# Fitting a nanobody to the ribonuclease P protein

The target is the protein component of ribonuclease P from Gammaproteobacteria: MKYTFPRDIRLTNEAQFRLVFRKTKPKIIAETFTIYYCLNAFFKPRLGVIVPKKNVNKSSERNSFKRMVREGFRLKQNKLGKFDIVVLVNKNTKGKSKKELNQCLENQLNKLII

The starting binder is a 126-residue nanobody: QVQLVESGGGLVQAGGSLRLSCAASGNIRIIVGVGWYRQTPGSQRELVATIIGDNLDDAGNTNYVDSVKGRFTISGDNAKNTVYLQMSSLKPEDTAVYYCNLSTLPSDLNDIDDYWGQGTQVTVSS

The predicted pose of the binder on its target:
């Protein structure tokens, strides 16, 4: 299998997520996304994505949000600080276009560039 | 599973103070956030205050609705799994049923589980 989102840039287990939620710095909150983050001990940023069913009830739309967030992260990974990052998709994403959502995500992730 | 019990409500005169408590019990997973909401008859529940993240002792991750800023303080105690709302300078407009909310990350790491208490009445007389 070939992936554009390899395991070494993913948050994949409970302990990794717990550390982000425990140590999170002042987070980046908007109507659309909440970004939790903390410094990590690795040489690259890592990403976890949460798309709650209560906020996005269609499975296909949840998968679309995951792809959008992963792609936005992938394109910035060489500029992002050494953070473990969790992106939570808020319920107020309904009614916004994909272009608007991408711009929101871009603006929020840019705050984590050094 | 997870149960939330609010306490500390009651009747108080305008300008007075109350402290609400929300004790959580059961198998509590990673905490994503906790909050207090309030509701009057015929209205939707509105957010009052939140703590974001799993460190309930960290005041730096709190948020408040504008109408309570400077009067209400949310805090917590991870060791007791308890969240508090200290309410000061109470106004008749603060009269409502107050609900505690706990959001957790389940083991699949892809969703959020929300839990709610049964509510505690706060009544502020003029």
């Amino acid at each position: 299998m070939k992936y554009t989102f390899p395991r070494d840039i993913r948050l994949t287990n409970e302990a990794q997520f717990r550390l982000v939620f425990r140590k999170t710095k002042p987070k980046i909150i908007a109507e659309t996304f909440t970004i939790y983050y903390c410094l990590n001990a690795f040489f690259k940023p890592r990403l976890g994505v949460i798309v709650p069913k209560k906020n996005v009830n269609k499975s296909s739309e949840r998968n679309s949000f995951k792809r959008m967030v992963r792609e936005g992260f992938r394109l910035k990974q060489n500029k992002l600080g050494k953070f473990d990052i969790v992106v939570l998709v808020n319920k107020n994403t309904k009614g916004k276009s994909k272009k608007e959502l991408n711009q929101c995500l871009e603006n929020q992730l840019n705050k984590l560039i050094i | 599973q997870v149960q939330l019990v609010e306490s500390g409500g009651g009747l108080v005169q305008a300008g007075g103070s109350l402290r609400l408590s929300c004790a959580a019990s059961g198998n509590i997973r990673i905490i994503v956030g906790v909050g207090w909401y309030r509701q009057t008859p015929g209205s939707q529940r509105e957010l009052v205050a939140t703590i974001i993240g799993d460190n309930l002792d960290d005041a730096g991750n709190t948020n408040y609705v504008d109408s309570v800023k400077g009067r209400f303080t949310i805090s917590g105690d991870n060791a007791k799994n308890t969240v508090y709302l200290q309410m000061s300078s109470l106004k008749p407009e603060d009269t409502a049923v107050y609900y505690c909310n706990l959001s957790t990350l389940p083991s699949d790491l892809n969703d959020i589980d929300d839990y709610w208490g049964q509510g505690t009445q706060v009544t502020v007389s003029s």

The site on the target includes a helix carrying Glu14, Phe17, Arg18, Phe21 and Arg22, strands carrying Tyr36, Ile50 and Leu88, and lysine-bearing loops around Pro26 and Pro52. Numbering runs sequentially along each chain, with no antibody scheme.

The structures are predicted, and every binding outcome is computed from them rather than measured. Each variant is built on the baseline, the best design so far, and compared with it.

## CDR2, CDR1 and the target's strands

With p.Ile52Leu in CDR2, predicted binding goes up. Isoleucine rests against the target's Lys27 and Tyr36, whereas leucine meets Ile28, and the binder's Val32 gains a backbone hydrogen bond to Tyr36. The side chains are equal in size, so shape probably matters here. This becomes the baseline.

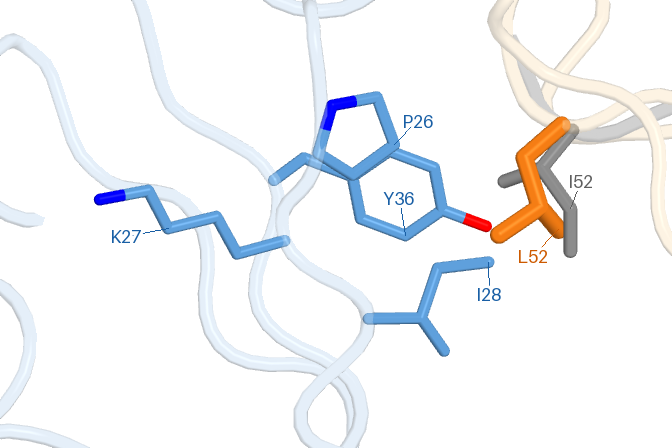
The p.Ile52Leu site, with the old side chain in gray, the new one in orange, and target Pro26, Lys27, Ile28 and Tyr36 in blue. Each close-up shows one of several predicted models, with close polar atoms joined by dashes; the description keeps to bonds found in a majority of the models.

Here the variant is p.Val32Met/p.Asn55Val, and modelled binding is diminished. Methionine keeps valine's contacts with the target's Phe21 and Tyr36 and extends to Ile50 and Leu88, while the binder's Ile112 loses Ile50. Position 55 lies against target Arg22 either way. The loops may be competing for space, though neither mutation can be blamed separately.

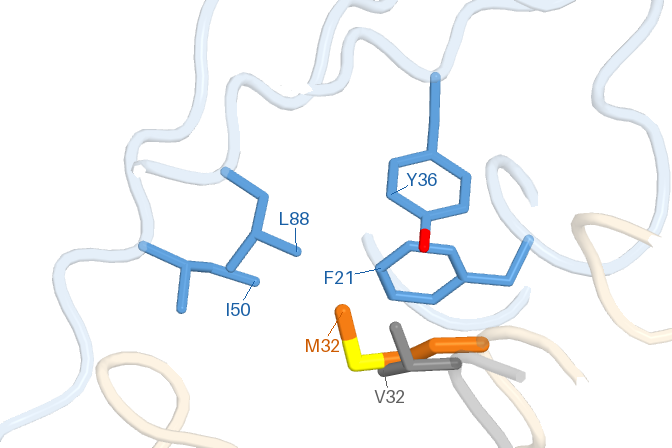
The p.Val32Met site with target Phe21, Tyr36, Ile50 and Leu88.

The sequence containing p.Pro106Ala/p.Ile112Val, both in CDR3, is predicted to bind more tightly. Position 106 has no lasting target contact before or after. Val112 keeps the target's Pro52 but gives up Ile50 and Leu88. The binder's Asn110 gains a hydrogen bond between its backbone and that of target Val51, and its Asp54 settles against Arg22, though its Val32 loses packing with Tyr36. CDR3 may seat more easily, but the credit cannot be divided. Both mutations join the baseline.

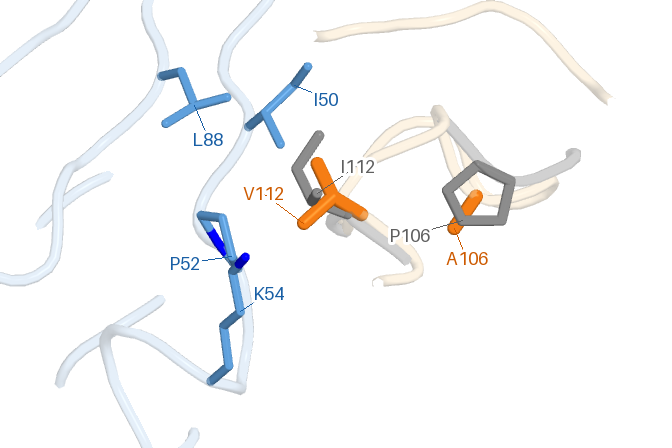
The p.Pro106Ala/p.Ile112Val mutations with target Ile50, Pro52, Lys54 and Leu88.

## The Glu14 helix and the Lys53 loop

Relative to the baseline, p.Ile30Asn makes the nanobody a poorer predicted binder. In CDR1, isoleucine lies across the target's Glu14, Arg18 and Phe21. Asparagine hydrogen-bonds to Glu14 and Arg18 but leaves the aromatic ring. Polar groups already bond well with water, so the new bonds probably fail to repay the lost hydrophobic contact.

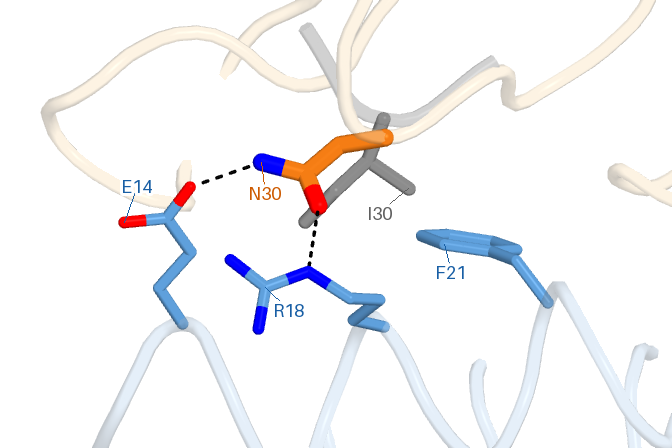
The p.Ile30Asn site with target Glu14, Arg18 and Phe21.

For p.Asp111Gly versus the baseline, the computed binding advantage goes to the baseline. Aspartate fits against the target's Pro52 and Lys53 and hydrogen-bonds to the Lys53 backbone. Glycine only grazes Ile50. Removing the side chain likely costs CDR3 an anchor and may also make it floppier.

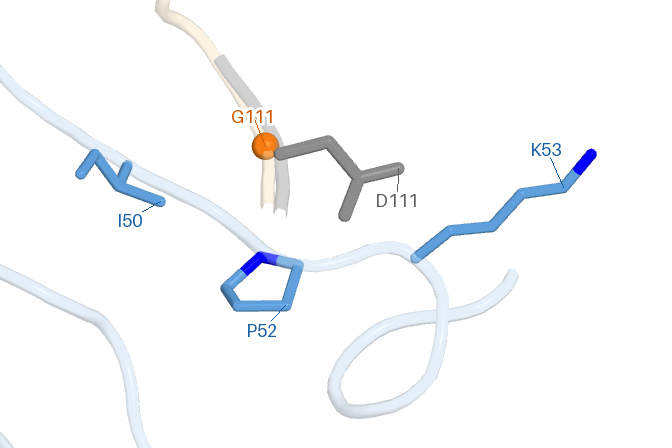
The p.Asp111Gly site with target Ile50, Pro52 and Lys53.

When p.Asp114Pro is modelled, the complex is destabilized. Aspartate lies along the target's Lys54 and forms a salt bridge with it, while proline hardly reaches it. Losing the charge pair is the simplest explanation, although proline's rigid backbone could contribute.

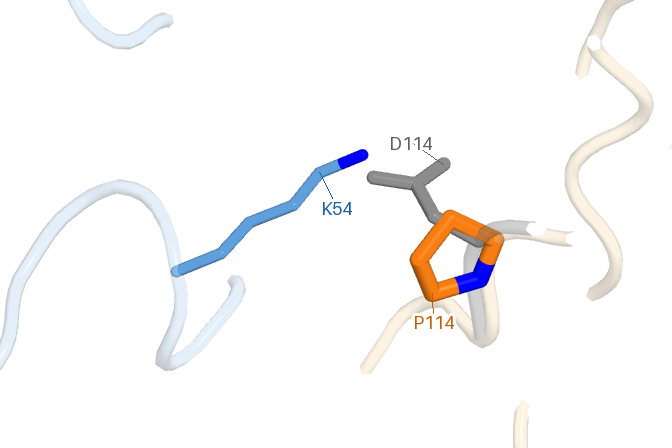
The p.Asp114Pro site with target Lys54.

## Polar neighbors of Lys66 and Arg22

With p.Asn110Asp, predicted binding stays about where it was. The backbone hydrogen bond to the target's Val51 survives, and aspartate adds packing and a salt bridge with Lys66. The cost of pulling water away from the charges may cancel their attraction. The baseline keeps Asn110.

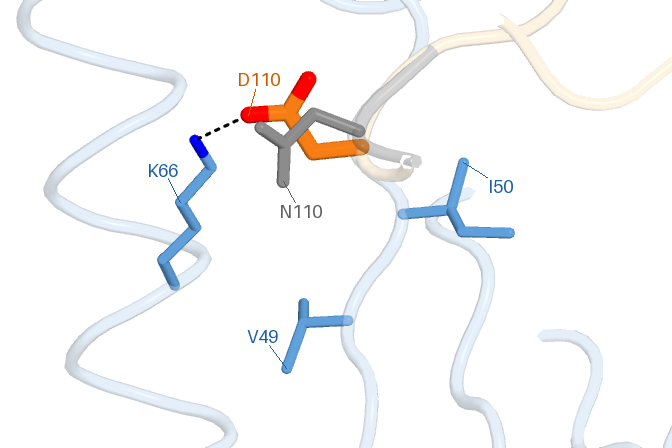
The p.Asn110Asp site with target Val49, Ile50 and Lys66.

Here the mutation is p.Asn55Gln, which diminishes computed binding. Both amides only brush the target's Phe21 and Arg22, so the local contacts explain little. The binder's Asp58 does lose its salt bridge to target Lys25, suggesting that the longer side chain disturbs the rest of CDR2.

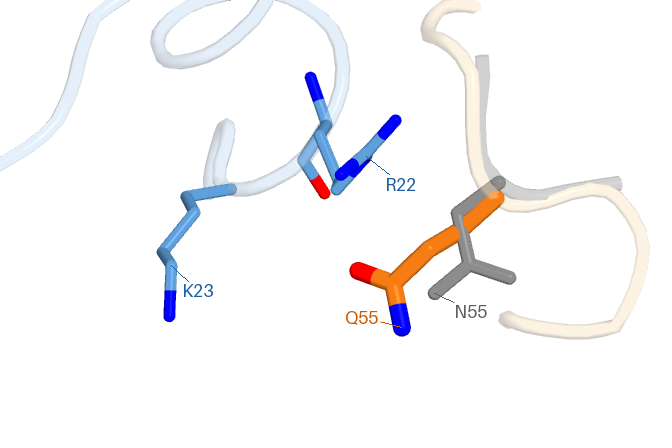
The p.Asn55Gln site with target Arg22 and Lys23.

## Around Phe17 and Phe21

The sequence containing p.Leu105Phe is expected to bind far more loosely. This CDR3 leucine sits against the target's Phe17 and Ile50. Phenylalanine keeps both and adds Phe21, while the binder's Asp54 loses its packing against Arg22. The contacts do not readily explain so large a drop, but the ring may be too bulky for the space.

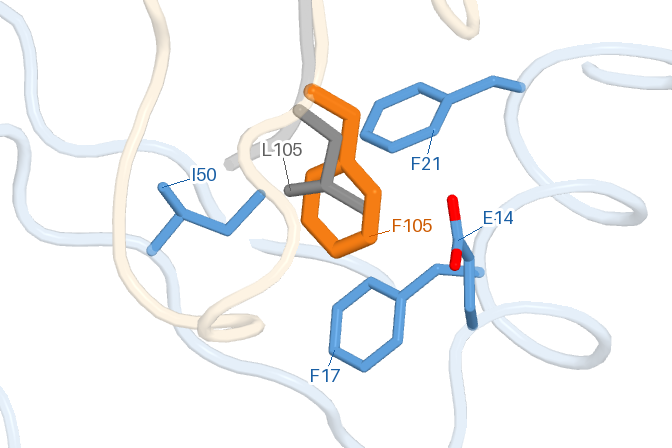
The p.Leu105Phe site with target Glu14, Phe17, Phe21 and Ile50.

Compared with the baseline, p.Ile30Arg gives a much poorer predicted binder. Arginine forms a salt bridge with the target's Glu14 but abandons Arg18 and Phe21. The binder's Arg29 loses its own bridge to Glu14, so the new pair seems merely to replace an old one. Packing also disappears between binder Asp54 and target Phe21, and between binder Asp114 and target Lys54.

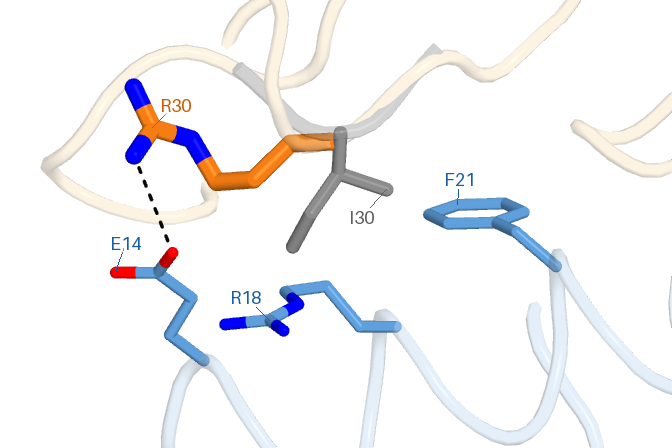
The p.Ile30Arg site with target Glu14, Arg18 and Phe21.

Between p.Asp54Leu/p.Val112Tyr and the baseline, predicted binding favors the baseline by a wide margin. The binder's Asp54 had a backbone hydrogen bond with target Phe21 and a salt bridge with Arg22, and its Val112 touched Pro52. The variant cannot be placed reliably on the target, so its contacts are unknown. Lost charge, added bulk or both could be responsible.

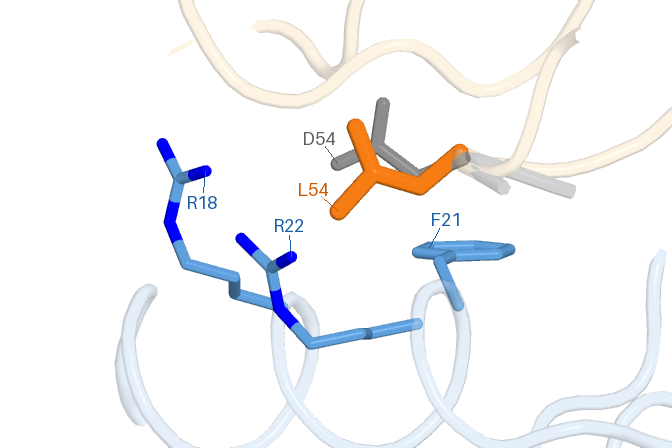
The p.Asp54Leu site with target Arg18, Phe21 and Arg22.

When p.Asn55Lys/p.Leu109Arg is modelled, the complex is greatly destabilized. Leu109 had nestled against the target's Asn13, Glu14 and Phe17, while Asn55 skimmed Phe21 and Arg22. Again, no trustworthy binding arrangement emerges. Adding positive charge against such a basic surface is plausibly harmful, as is removing a hydrophobic contact, but these effects cannot be separated.

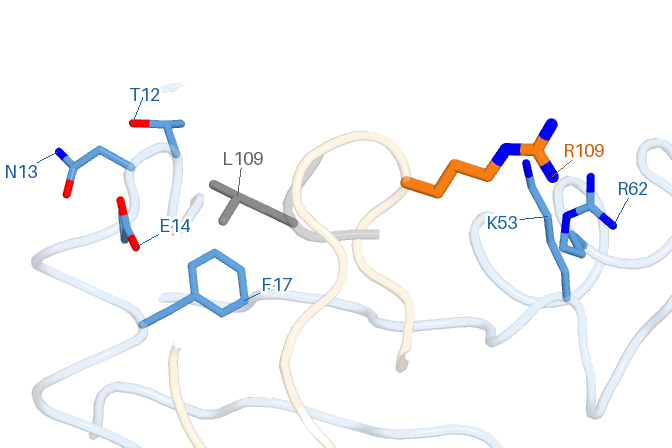
The p.Leu109Arg site, with the variant overlaid on the earlier design's pose, beside target Asn13, Glu14, Phe17, Lys53 and Arg62.

## The loops at Pro26 and Pro52

With p.Leu52Val/p.Val112Ile, predicted binding goes down. Binder position 52 trades the target's Pro26 and Ile28 for Tyr36, and the binder's Val32 loses its backbone hydrogen bond to that tyrosine. Ile112 recovers target Ile50 and Leu88 alongside Pro52. The result fits the earlier gains with Leu52 and Val112, without showing which matters more.

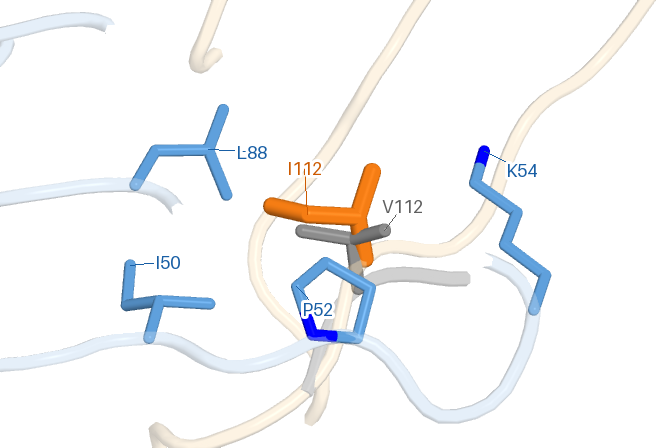
The p.Val112Ile site with target Ile50, Pro52, Lys54 and Leu88.

Here the variant is p.Asp58Trp/p.Asp111Val, and computed binding is sharply diminished. Tryptophan leans on the target's Lys25 but cannot keep aspartate's salt bridge. Val111 loses the hold on Pro52 and Lys53, and the neighboring Asn110 loses its backbone bond to target Val51. This echoes the glycine result at 111, though position 58 may share the blame.

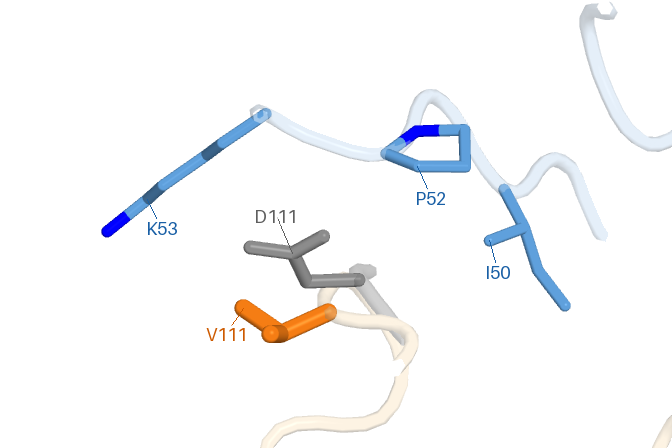
The p.Asp111Val site with target Ile50, Pro52 and Lys53.

## From Arg18 across to Lys54

The sequence containing p.Ile30Phe is predicted to bind much more loosely. Phenylalanine touches the target's Glu14 and Arg18 but misses Phe21, and the binder's Val32 loses its backbone bond to Tyr36. Asparagine and arginine also lost Phe21, which suggests that isoleucine's shape matters as well as its hydrophobicity.

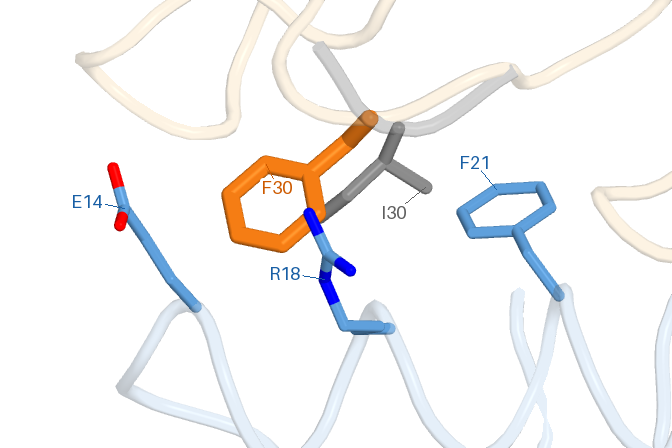
The p.Ile30Phe site with target Glu14, Arg18 and Phe21.

Relative to the baseline, p.Asp54Tyr makes a far poorer binder in the prediction. Tyrosine retains the backbone bond to the target's Phe21 and the packing against Phe21 and Arg22, but the salt bridge to Arg22 becomes a hydrogen bond. A small, negatively charged side chain appears to suit this arginine-bearing helix better.

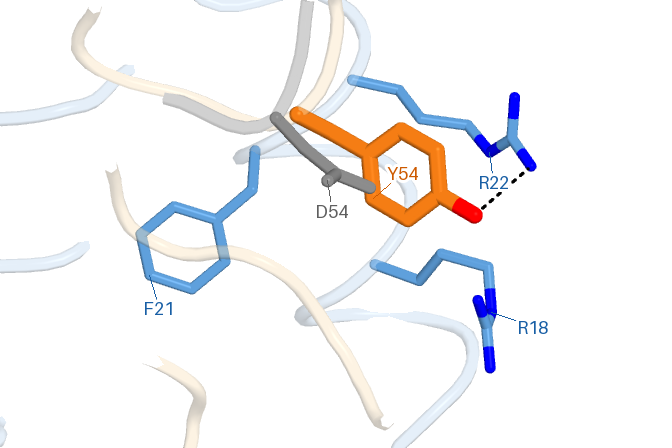
The p.Asp54Tyr site with target Arg18, Phe21 and Arg22.

For p.Ser103Asn versus the baseline, the computed binding advantage goes to the variant. This CDR3 serine scarcely meets the target's Lys54, whereas asparagine hydrogen-bonds to it. The longer side chain probably supplies the necessary reach, and the binder's Asp114 keeps its salt bridge to the same lysine. Asn103 joins the baseline.

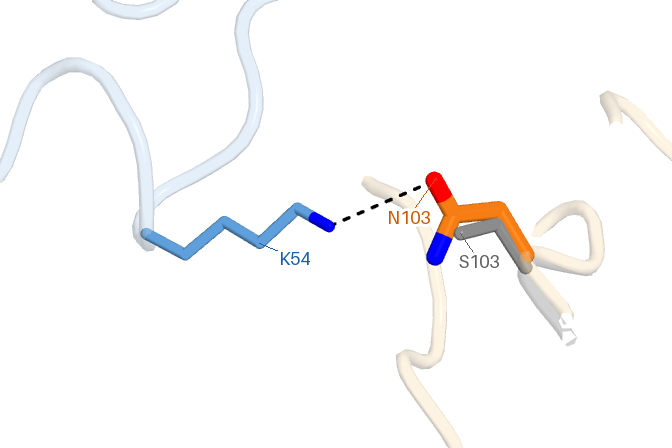
The p.Ser103Asn site with target Lys54.

When p.Val112Phe is modelled, the complex is less stable. Valine sits against the target's Pro52 and Lys54. Phenylalanine keeps Pro52 but exchanges Lys54 for Leu88, and the binder's Asn103 loses its hydrogen bond to Lys54. As with isoleucine here, reaching Leu88 seems to come at the expense of a nearby hydrogen bond.

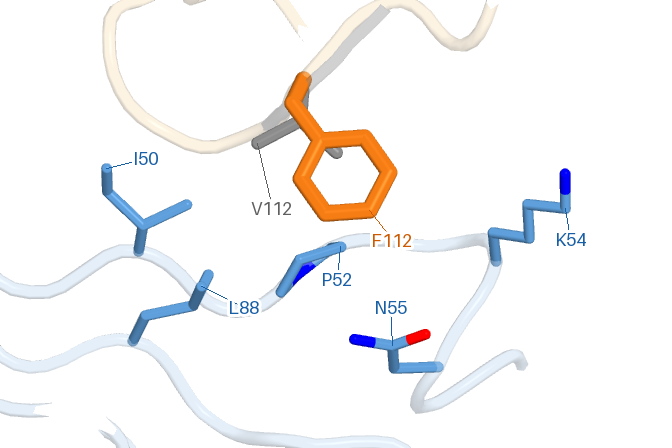
The p.Val112Phe site with target Ile50, Pro52, Lys54 and Leu88.

## The whole interface

The best design carries p.Ile52Leu/p.Ser103Asn/p.Pro106Ala/p.Ile112Val. It is predicted to bind far better than the starting nanobody, with a confidently modelled interface.

Its sequence is: QVQLVESGGGLVQAGGSLRLSCAASGNIRIIVGVGWYRQTPGSQRELVATILGDNLDDAGNTNYVDSVKGRFTISGDNAKNTVYLQMSSLKPEDTAVYYCNLNTLASDLNDVDDYWGQGTQVTVSS

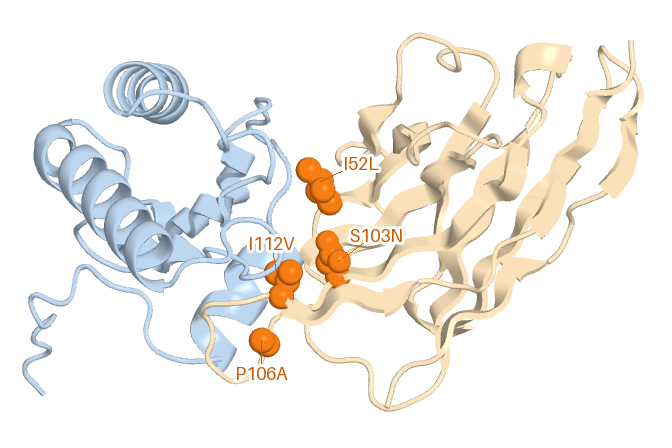
The final complex, with the target in pale blue, the binder in pale orange, and side chains that differ from the start as orange spheres.

The predictions favor moderately sized aliphatic side chains over the target's hydrophobic patch: binder Ile30 and Val32 on Phe21, Leu105 and Leu109 on Phe17, and a compact Val112 on Pro52. Leucine is preferred at binder position 52, beside the target's Lys27 and Ile29.

Around these, they favor polar groups matched to specific partners. The binder's Arg29 pairs with target Glu14, its Asp54 and Asn55 lie beside Arg22, and its Asn103 and Asp114 share Lys54. Binder Asn110 and Asp111 hold the target's backbone at Val51 and Lys53.

They disfavor aromatic rings at binder positions 30, 54, 105 and 112, the loss of interface aspartates, and added positive charge at the positions tried. An extra contact is no guarantee of tighter predicted binding, especially when it displaces one made by a neighbor.